The target is a nucleoside 2-deoxyribosyltransferase from the TACK group: MKLIVCGPIAYGKIQEIKELQRILKEKGFEVIDQFQEKKVDYSSIEDFRGKKRLAEKIVRNDLKFIEKCDVVVAICDKPSFGTAMEIYYAKGLGKKVIVLNETAQRSPWPIAFADQIVKNKEELIKALLKLGS

The starting binder is an antibody Fv: VH: QVQLVQSGAEVKKPGSSVKVSCKASGGTSGDKVISWVRQAPGQGLEYLGWINLDFGFTKYNEKFKGRVTITADKSTSTAYMELSSLRSEDTAVYYCARMLLYILYAKEGDYWGQGTMVTVSS VL: DVVMTQSPLSLPVTLGQPASISCRSSQSLLHSKDNYGLYWFQQRPGQSPRRLIYKASNRDSGVPDRFSGSGSGTDFTLKISRVEAEDVGVYYCMQSVEEPYTFGQGTKLEIK

Here is the predicted structure of the unmutated complex.
């Protein structure tokens, strides 16, 4: 069971993704590290307007990681266009989507698409262990 | 319990098109992927592609890209496979299936339609 | 495409005797730890295919326990411990690791 952790990357939020990847790996889960393969620093790009070909390449590569996974773990405490599109893409491919919301969720979109909604990392780990059994 | 019922046998001329239907009924929600597989007389199985009935996402075997179109009508839970520019080597039984090959659904088993014979002859 | 090669292609067996079918892939079928994207199907004469084994070694519900799957990497085996008359048909391995999904050529099992 291959996991991918999705969430907002901008505004320094990539560290939340990396921390959750670490926690899940320590619990024995197989986790795709979509940041390991490339060293493209998204924080160095302040504005993607006028960079359409670069944006297309980044998105195509990110969607390929979704294609390789079995389960998307989506961190949804902050809005993210990329996370929302990745959830939709995963659902269309028939993948499982678990939404992690540690705070109140004002948007119906991640709720409607989630196969499961968990409120903290302990609930997430329990849900993943149940799927893997 | 899932049931897949396919449209009846067809006889076609070379160069024409055929559209096979596959109506899904019964069962509960979950993975709504319908796969298409064919089998020429006396030969093995060949994978064509799939569609997600809920989202309309498709994937095709590149061998058939440009000749195969897989569609769905969500309101009737029916998938369709259309094969164009028919040749004599397209003569086969065409199956739709919920093969449940996604690793997390695999234990739920598979379901196959009864097959649709398509004969391409002049 | 991943090439799937079955052996033998024809398998005449005496009733009550064991049978063994080999499937070899052109690349590893490892999907994730301990999970192989390798499946076995049975097609009885005049019928649609039916899955017997999923993820290389797991028997589907309702499949007799005389059927077993084994193997890893690129080499897989379907075994029937005691062949019965109802086991006549063609057996296919299939991989789901890389699209397009591909089948072996089939093994025709017949009673001598």
């Amino acid at each position: 069971m291959k996991l991918i952790v999705c969430g907002p990357i901008a505004y320094g939020k990539i560290q939340e993704i990396k921390e959750l990847q670490r926690i899940l790996k320590e619990k024995g889960f197989e986790v795709i590290d979509q940041f390991q393969e490339k060293k493209v620093d998204y924080s160095s790009i302040e504005d993607f307007r006028g960079k359409k070909r670069l944006a297309e390449k980044i998105v195509r590569n990110d969607l390929k990681f979704i294609e390789k996974c079995d389960v998307v773990v989506a961190i949804c405490d902050k809005p993210s266009f990329g996370t929302a599109m990745e959830i939709y893409y995963a659902k269309g491919l028939g993948k499982k989507v678990i939404v992690l919301n540690e705070t109140a969720q004002r948007s119906p979109w991640p709720i409607a698409f989630a196969d499961q909604i968990v409120k903290n990392k302990e609930e997430l780990i329990k849900a993943l262990l149940k799927l893997g059994s | 319990q899932v049931q897949l019922v396919q449209s009846g046998a067809e006889v076609k001329k070379p160069g024409s098109s055929v559209k096979v239907s596959c109506k899904a009924s019964g069962g509960t929600s979950g993975d709504k992927v319908i796969s298409w597989v064919r089998q020429a007389p006396g030969q093995g199985l060949e994978y064509l592609g799939w569609i997600n009935l809920d989202f309309g996402f498709t994937k095709y075997n590149e061998k058939f890209k440009g000749r195969v179109t897989i569609t769905a009508d969500k309101s009737t839970s029916t998938a369709y496979m259309e094969l164009s520019s028919l040749r004599s080597e397209d003569t086969a039984v065409y199956y739709c299936a919920r093969m449940l090959l996604y690793i997390l659904y695999a234990k739920e088993g598979d379901y196959w339609g009864q097959g649709t014979m398509v004969t391409v002859s002049s | 495409d991943v090439v799937m090669t079955q052996s033998p292609l024809s398998l005449p067996v005496t009733l009550g005797q064991p049978a063994s079918i080999s499937c070899r892939s052109s690349q590893s079928l490892l999907h994730s730890k301990d999970n192989y994207g390798l499946y076995w199907f049975q097609q009885r004469p005049g019928q649609s295919p039916r899955r017997l084994i999923y993820k290389a070694s797991n028997r589907d519900s309702g499949v007799p326990d005389r059927f077993s799957g084994s193997g890893s990497g690129t080499d897989f085996t379907l075994k029937i411990s005691r062949v019965e008359a109802e086991d006549v048909g063609v057996y296919y391995c299939m991989q789901s690791v890389e699209e397009p999904y591909t089948f072996g050529q089939g093994t025709k099992l017949e009673i001598k």

The site includes helix residues Y88, Y89, K91, G92, L93 and F113, the adjoining G94 to K96, and a patch around M1, K2, E30 and D70. Binder residues are marked VH or VL, unmarked residues are the target's, and each chain is numbered sequentially. All structures and binding effects here are computed, and only experiments could confirm them. Each design is compared with the baseline, the best design so far.

## Proline at VH 57

How is binding affected by VH F57→P? Very negatively, the prediction says. VH F57 rests against Y88, Y89 and G92, whereas the mutant cannot be placed reliably on the target. Proline removes the aromatic ring and constrains the backbone, and either could matter.

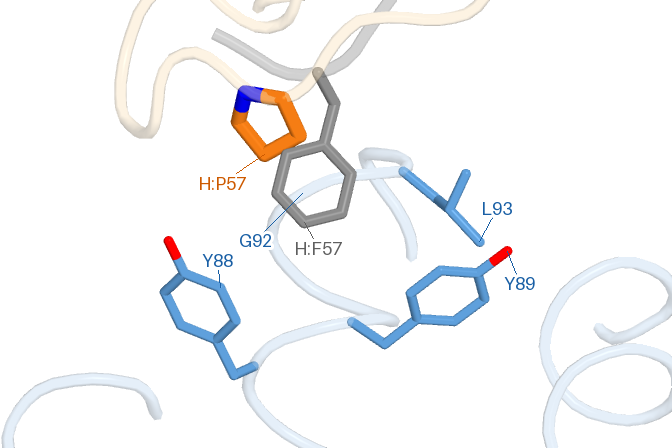
VH F57→P near Y88, Y89 and G92, with the old side chain gray, the new one orange and target residues blue. Throughout, dashed lines are the polar contacts of just the one model drawn; the text follows the consensus of the predictions, so the two can differ.

## VH 52 with VH 104

Should VH N52→A with VH L104→Y be considered a gain-of-binding design? No, it loses much of its predicted binding. In the baseline, VH N52 hydrogen-bonds to the G92 backbone and VH L104 touches M1, D70 and K96. The mutant has no dependable binding geometry. Alanine cannot make that bond and tyrosine may be too bulky, but their effects are not separated.

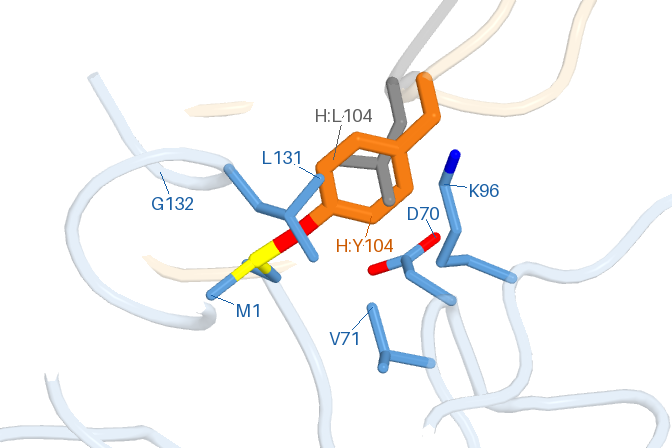
VH L104→Y near M1, D70, V71 and K96.

## Histidine at VL 33

Is it true that VL K33→H would impair recognition? No, modelled recognition stays steady, and the baseline stands. Both residues bond to E30 through their own backbone, which may explain the tolerance. Nearby, VL S32 stops packing against M1.

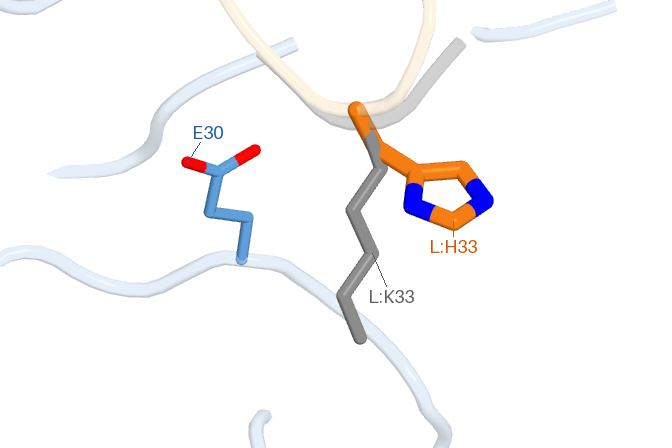
VL K33→H beside E30.

## VH 57 with glutamate at VL 32

Does VH F57→M with VL S32→E outperform the baseline? No, it is predicted to underperform badly, and no trustworthy complex emerges. Methionine lacks the ring that meets Y88 and Y89. Glutamate replaces a serine bonded to the M1 backbone and brings negative charge near E30 and D70. Either mutation could be responsible.

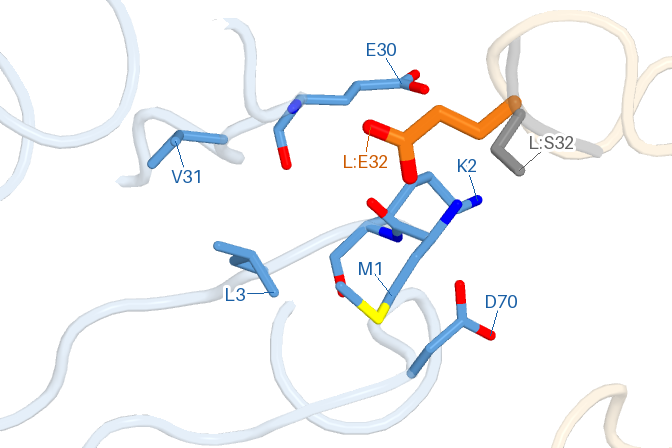
VL S32→E laid onto the baseline's pose, near M1, K2, E30 and D70.

## VH 55 with VH 104

Can VH F55→L with VH L104→V be regarded as beneficial? Yes, computed binding improves, and this becomes the baseline. VH L55 keeps the ring's contacts with Y88, K91, G92 and F113, so aromaticity seems unnecessary there. VH V104 retains M1 and K96 but leaves D70.

Elsewhere, VH D31 now touches G94 and VH N52 settles against G92. VH Y102 gives up its D70 contacts and its bond to the K96 backbone, bonding to the L93 backbone instead. The smaller side chains may seat the loops better around the helix end, though neither earns the credit alone.

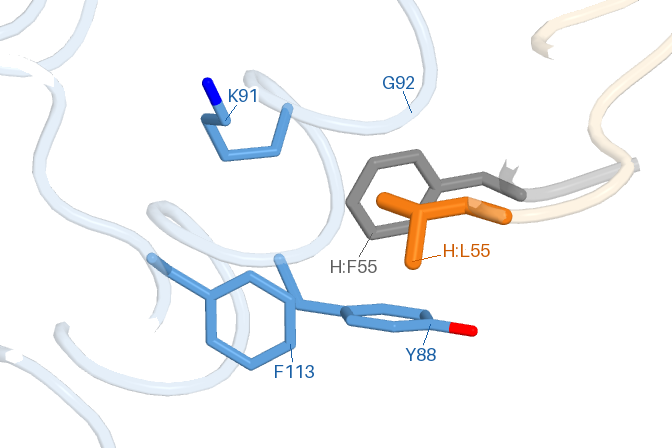
VH F55→L among Y88, K91, G92 and F113.

## VH 104 with VL 60

How is binding affected by VH V104→L with VL D60→A? Hardly at all in the prediction, so neither is kept. Leucine adds V71 to the M1 and K96 contacts, while VL 60 makes no lasting contact in either form. VH 104 appears to accept both aliphatic residues.

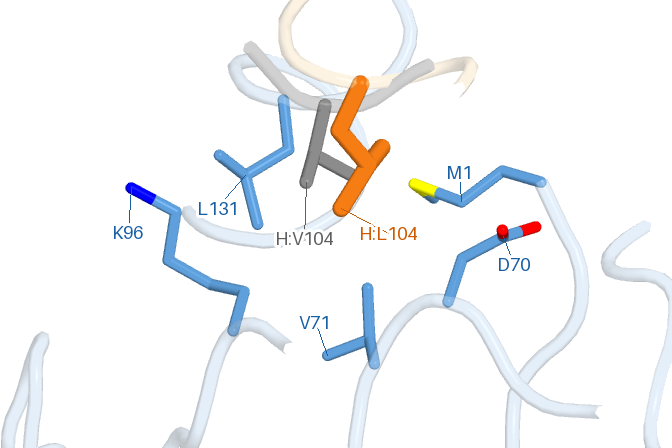
VH V104→L near M1, V71 and K96.

## VH 57 with asparagine at VL 32

Should VH F57→P with VL S32→N count as a gain in binding? No, the expected loss is large, and the antibody's placement becomes uncertain. VL S32 only grazes M1, K2 and E30 in this baseline. Proline, already damaging alone, again removes the ring from Y88 and Y89 and could account for the loss.

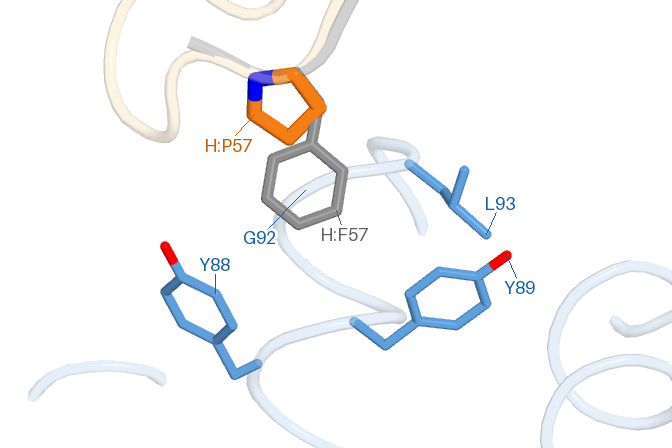
VH F57→P laid onto the baseline's pose, near Y88, Y89 and G92.

## Isoleucine at VH 33

Would VH V33→I impair recognition? No, predicted recognition improves, and the mutation joins the baseline. Valine only just reaches L93 and G94, while isoleucine packs against G94. Its extra carbon probably fills space beside the glycine, which has no side chain to shield its backbone.

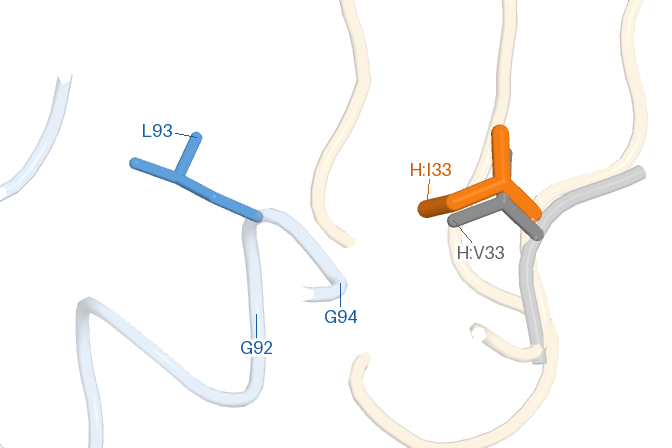
VH V33→I beside G92, L93 and G94.

## Methionine at VL 32

Does VL S32→M outperform the baseline? No, its computed binding is far weaker. Serine touches K2, and methionine reaches both K2 and E30, but neighbouring VL H31 loses its hydrogen bond to D70. The longer side chain may shift the loop, sacrificing a valuable polar contact.

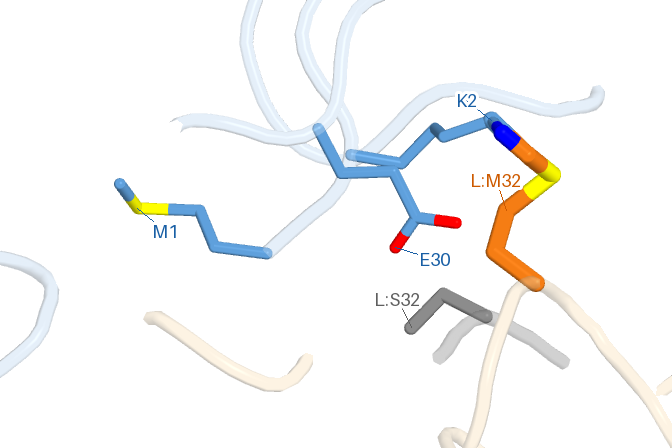
VL S32→M near M1, K2 and E30.

## Phenylalanine at VH 105

Can VH Y105→F be regarded as beneficial? No, it is predicted to be inconsequential, and tyrosine stays. Tyrosine brushes G94, K95, K96 and D115, whereas phenylalanine lies against K96. The hydroxyl seems to contribute little.

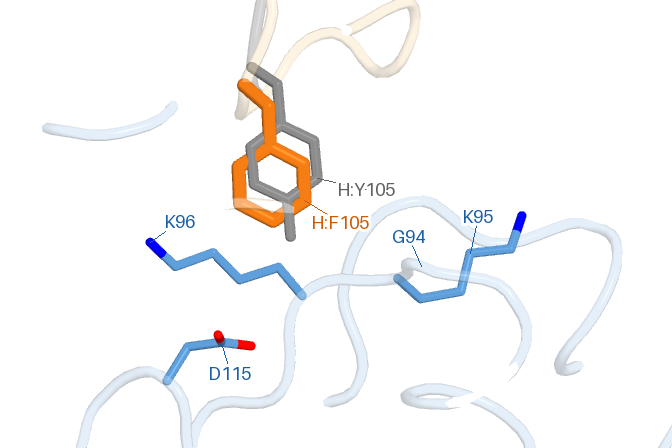
VH Y105→F near G94, K95, K96 and D115.

## Leucine at VH 102

How is binding affected by VH Y102→L? Positively, as modelled, making this the new baseline. Tyrosine bonds to the L93 backbone and touches G94 and K95, while leucine keeps only K95. Leucine may suit the hydrocarbon stretch of that lysine, but the contacts alone do not explain the gain.

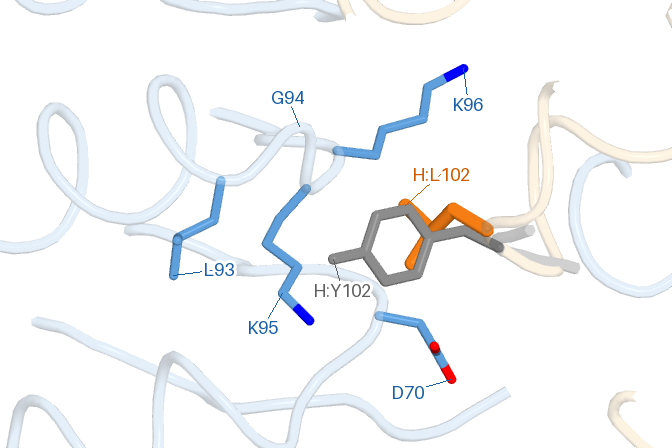
VH Y102→L near L93, G94 and K95.

## Asparagine at VH 31

Should VH D31→N be considered a gain-of-binding mutation? No, its computed effect is neutral, so aspartate remains. Packing against G94 gives way to a hydrogen bond with its backbone, and VL H31 gains contact with K2. The new bond may merely replace one made with water.

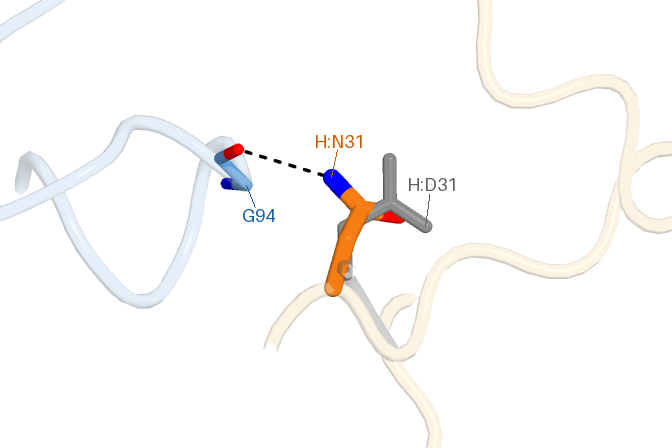
VH D31→N beside G94.

## Serine at VH 57

Is it true that VH F57→S would impair recognition? Yes, predicted recognition suffers severely. Serine still touches G92 and even bonds to its backbone, but loses Y88 and Y89. One hydrogen bond apparently cannot replace a ring packed against two tyrosines.

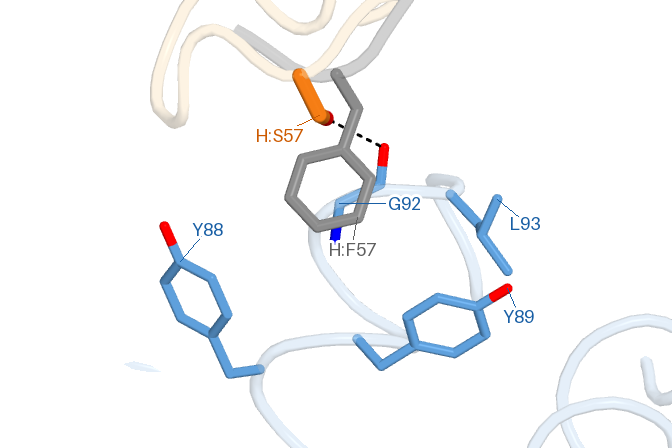
VH F57→S near Y88, Y89 and G92.

## Proline at VH 57 on the current baseline

Does VH F57→P outperform this baseline? No, its expected binding falls far short. This time the complex can be modelled, and proline touches only G92. As with serine, the Y88 and Y89 contacts vanish, suggesting that the missing ring matters beyond any backbone strain.

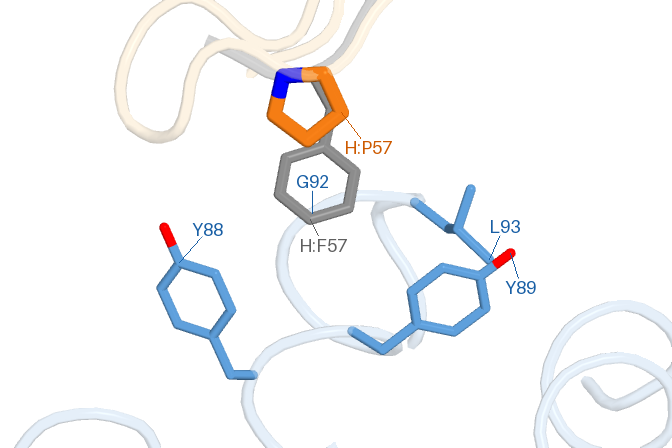
VH F57→P near Y88, Y89, G92 and L93.

## The design and the site

Which design ranks highest? The one carrying VH V33→I, F55→L, Y102→L and L104→V, with VL unchanged. It has a confidently modelled interface and is predicted to bind far better than the start.

Its sequence is: VH: QVQLVQSGAEVKKPGSSVKVSCKASGGTSGDKIISWVRQAPGQGLEYLGWINLDLGFTKYNEKFKGRVTITADKSTSTAYMELSSLRSEDTAVYYCARMLLLIVYAKEGDYWGQGTMVTVSS VL: DVVMTQSPLSLPVTLGQPASISCRSSQSLLHSKDNYGLYWFQQRPGQSPRRLIYKASNRDSGVPDRFSGSGSGTDFTLKISRVEAEDVGVYYCMQSVEEPYTFGQGTKLEIK

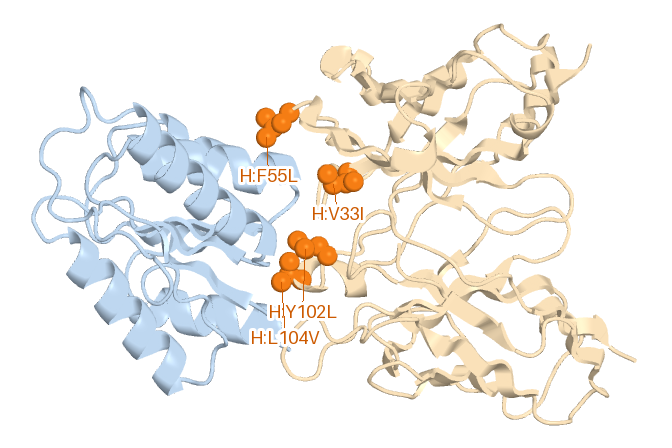
The whole complex, with the target pale blue, the binder pale orange and side chains that differ from the start as orange spheres.

What does this target want from a binder? The predictions favor an aromatic ring at VH 57 against Y88 and Y89, supported by VH W50 on L93 and VH N52 bonding to the K91 and G92 backbones. Around them, they favor aliphatic side chains: isoleucine at VH 33 on G94, leucine at VH 102 on K95, and leucine at VH 55 on the helix together with valine or leucine at VH 104 on M1.

In VL, they favor keeping the small serine at 32, between VL H31 bonded to D70 and the VL 33 backbone bonded to E30. VH 31, VH 105 and VL 33 tolerate the replacements tried. The predictions argue against proline or serine at VH 57, methionine at VL 32, and pairing alanine at VH 52 with tyrosine at VH 104.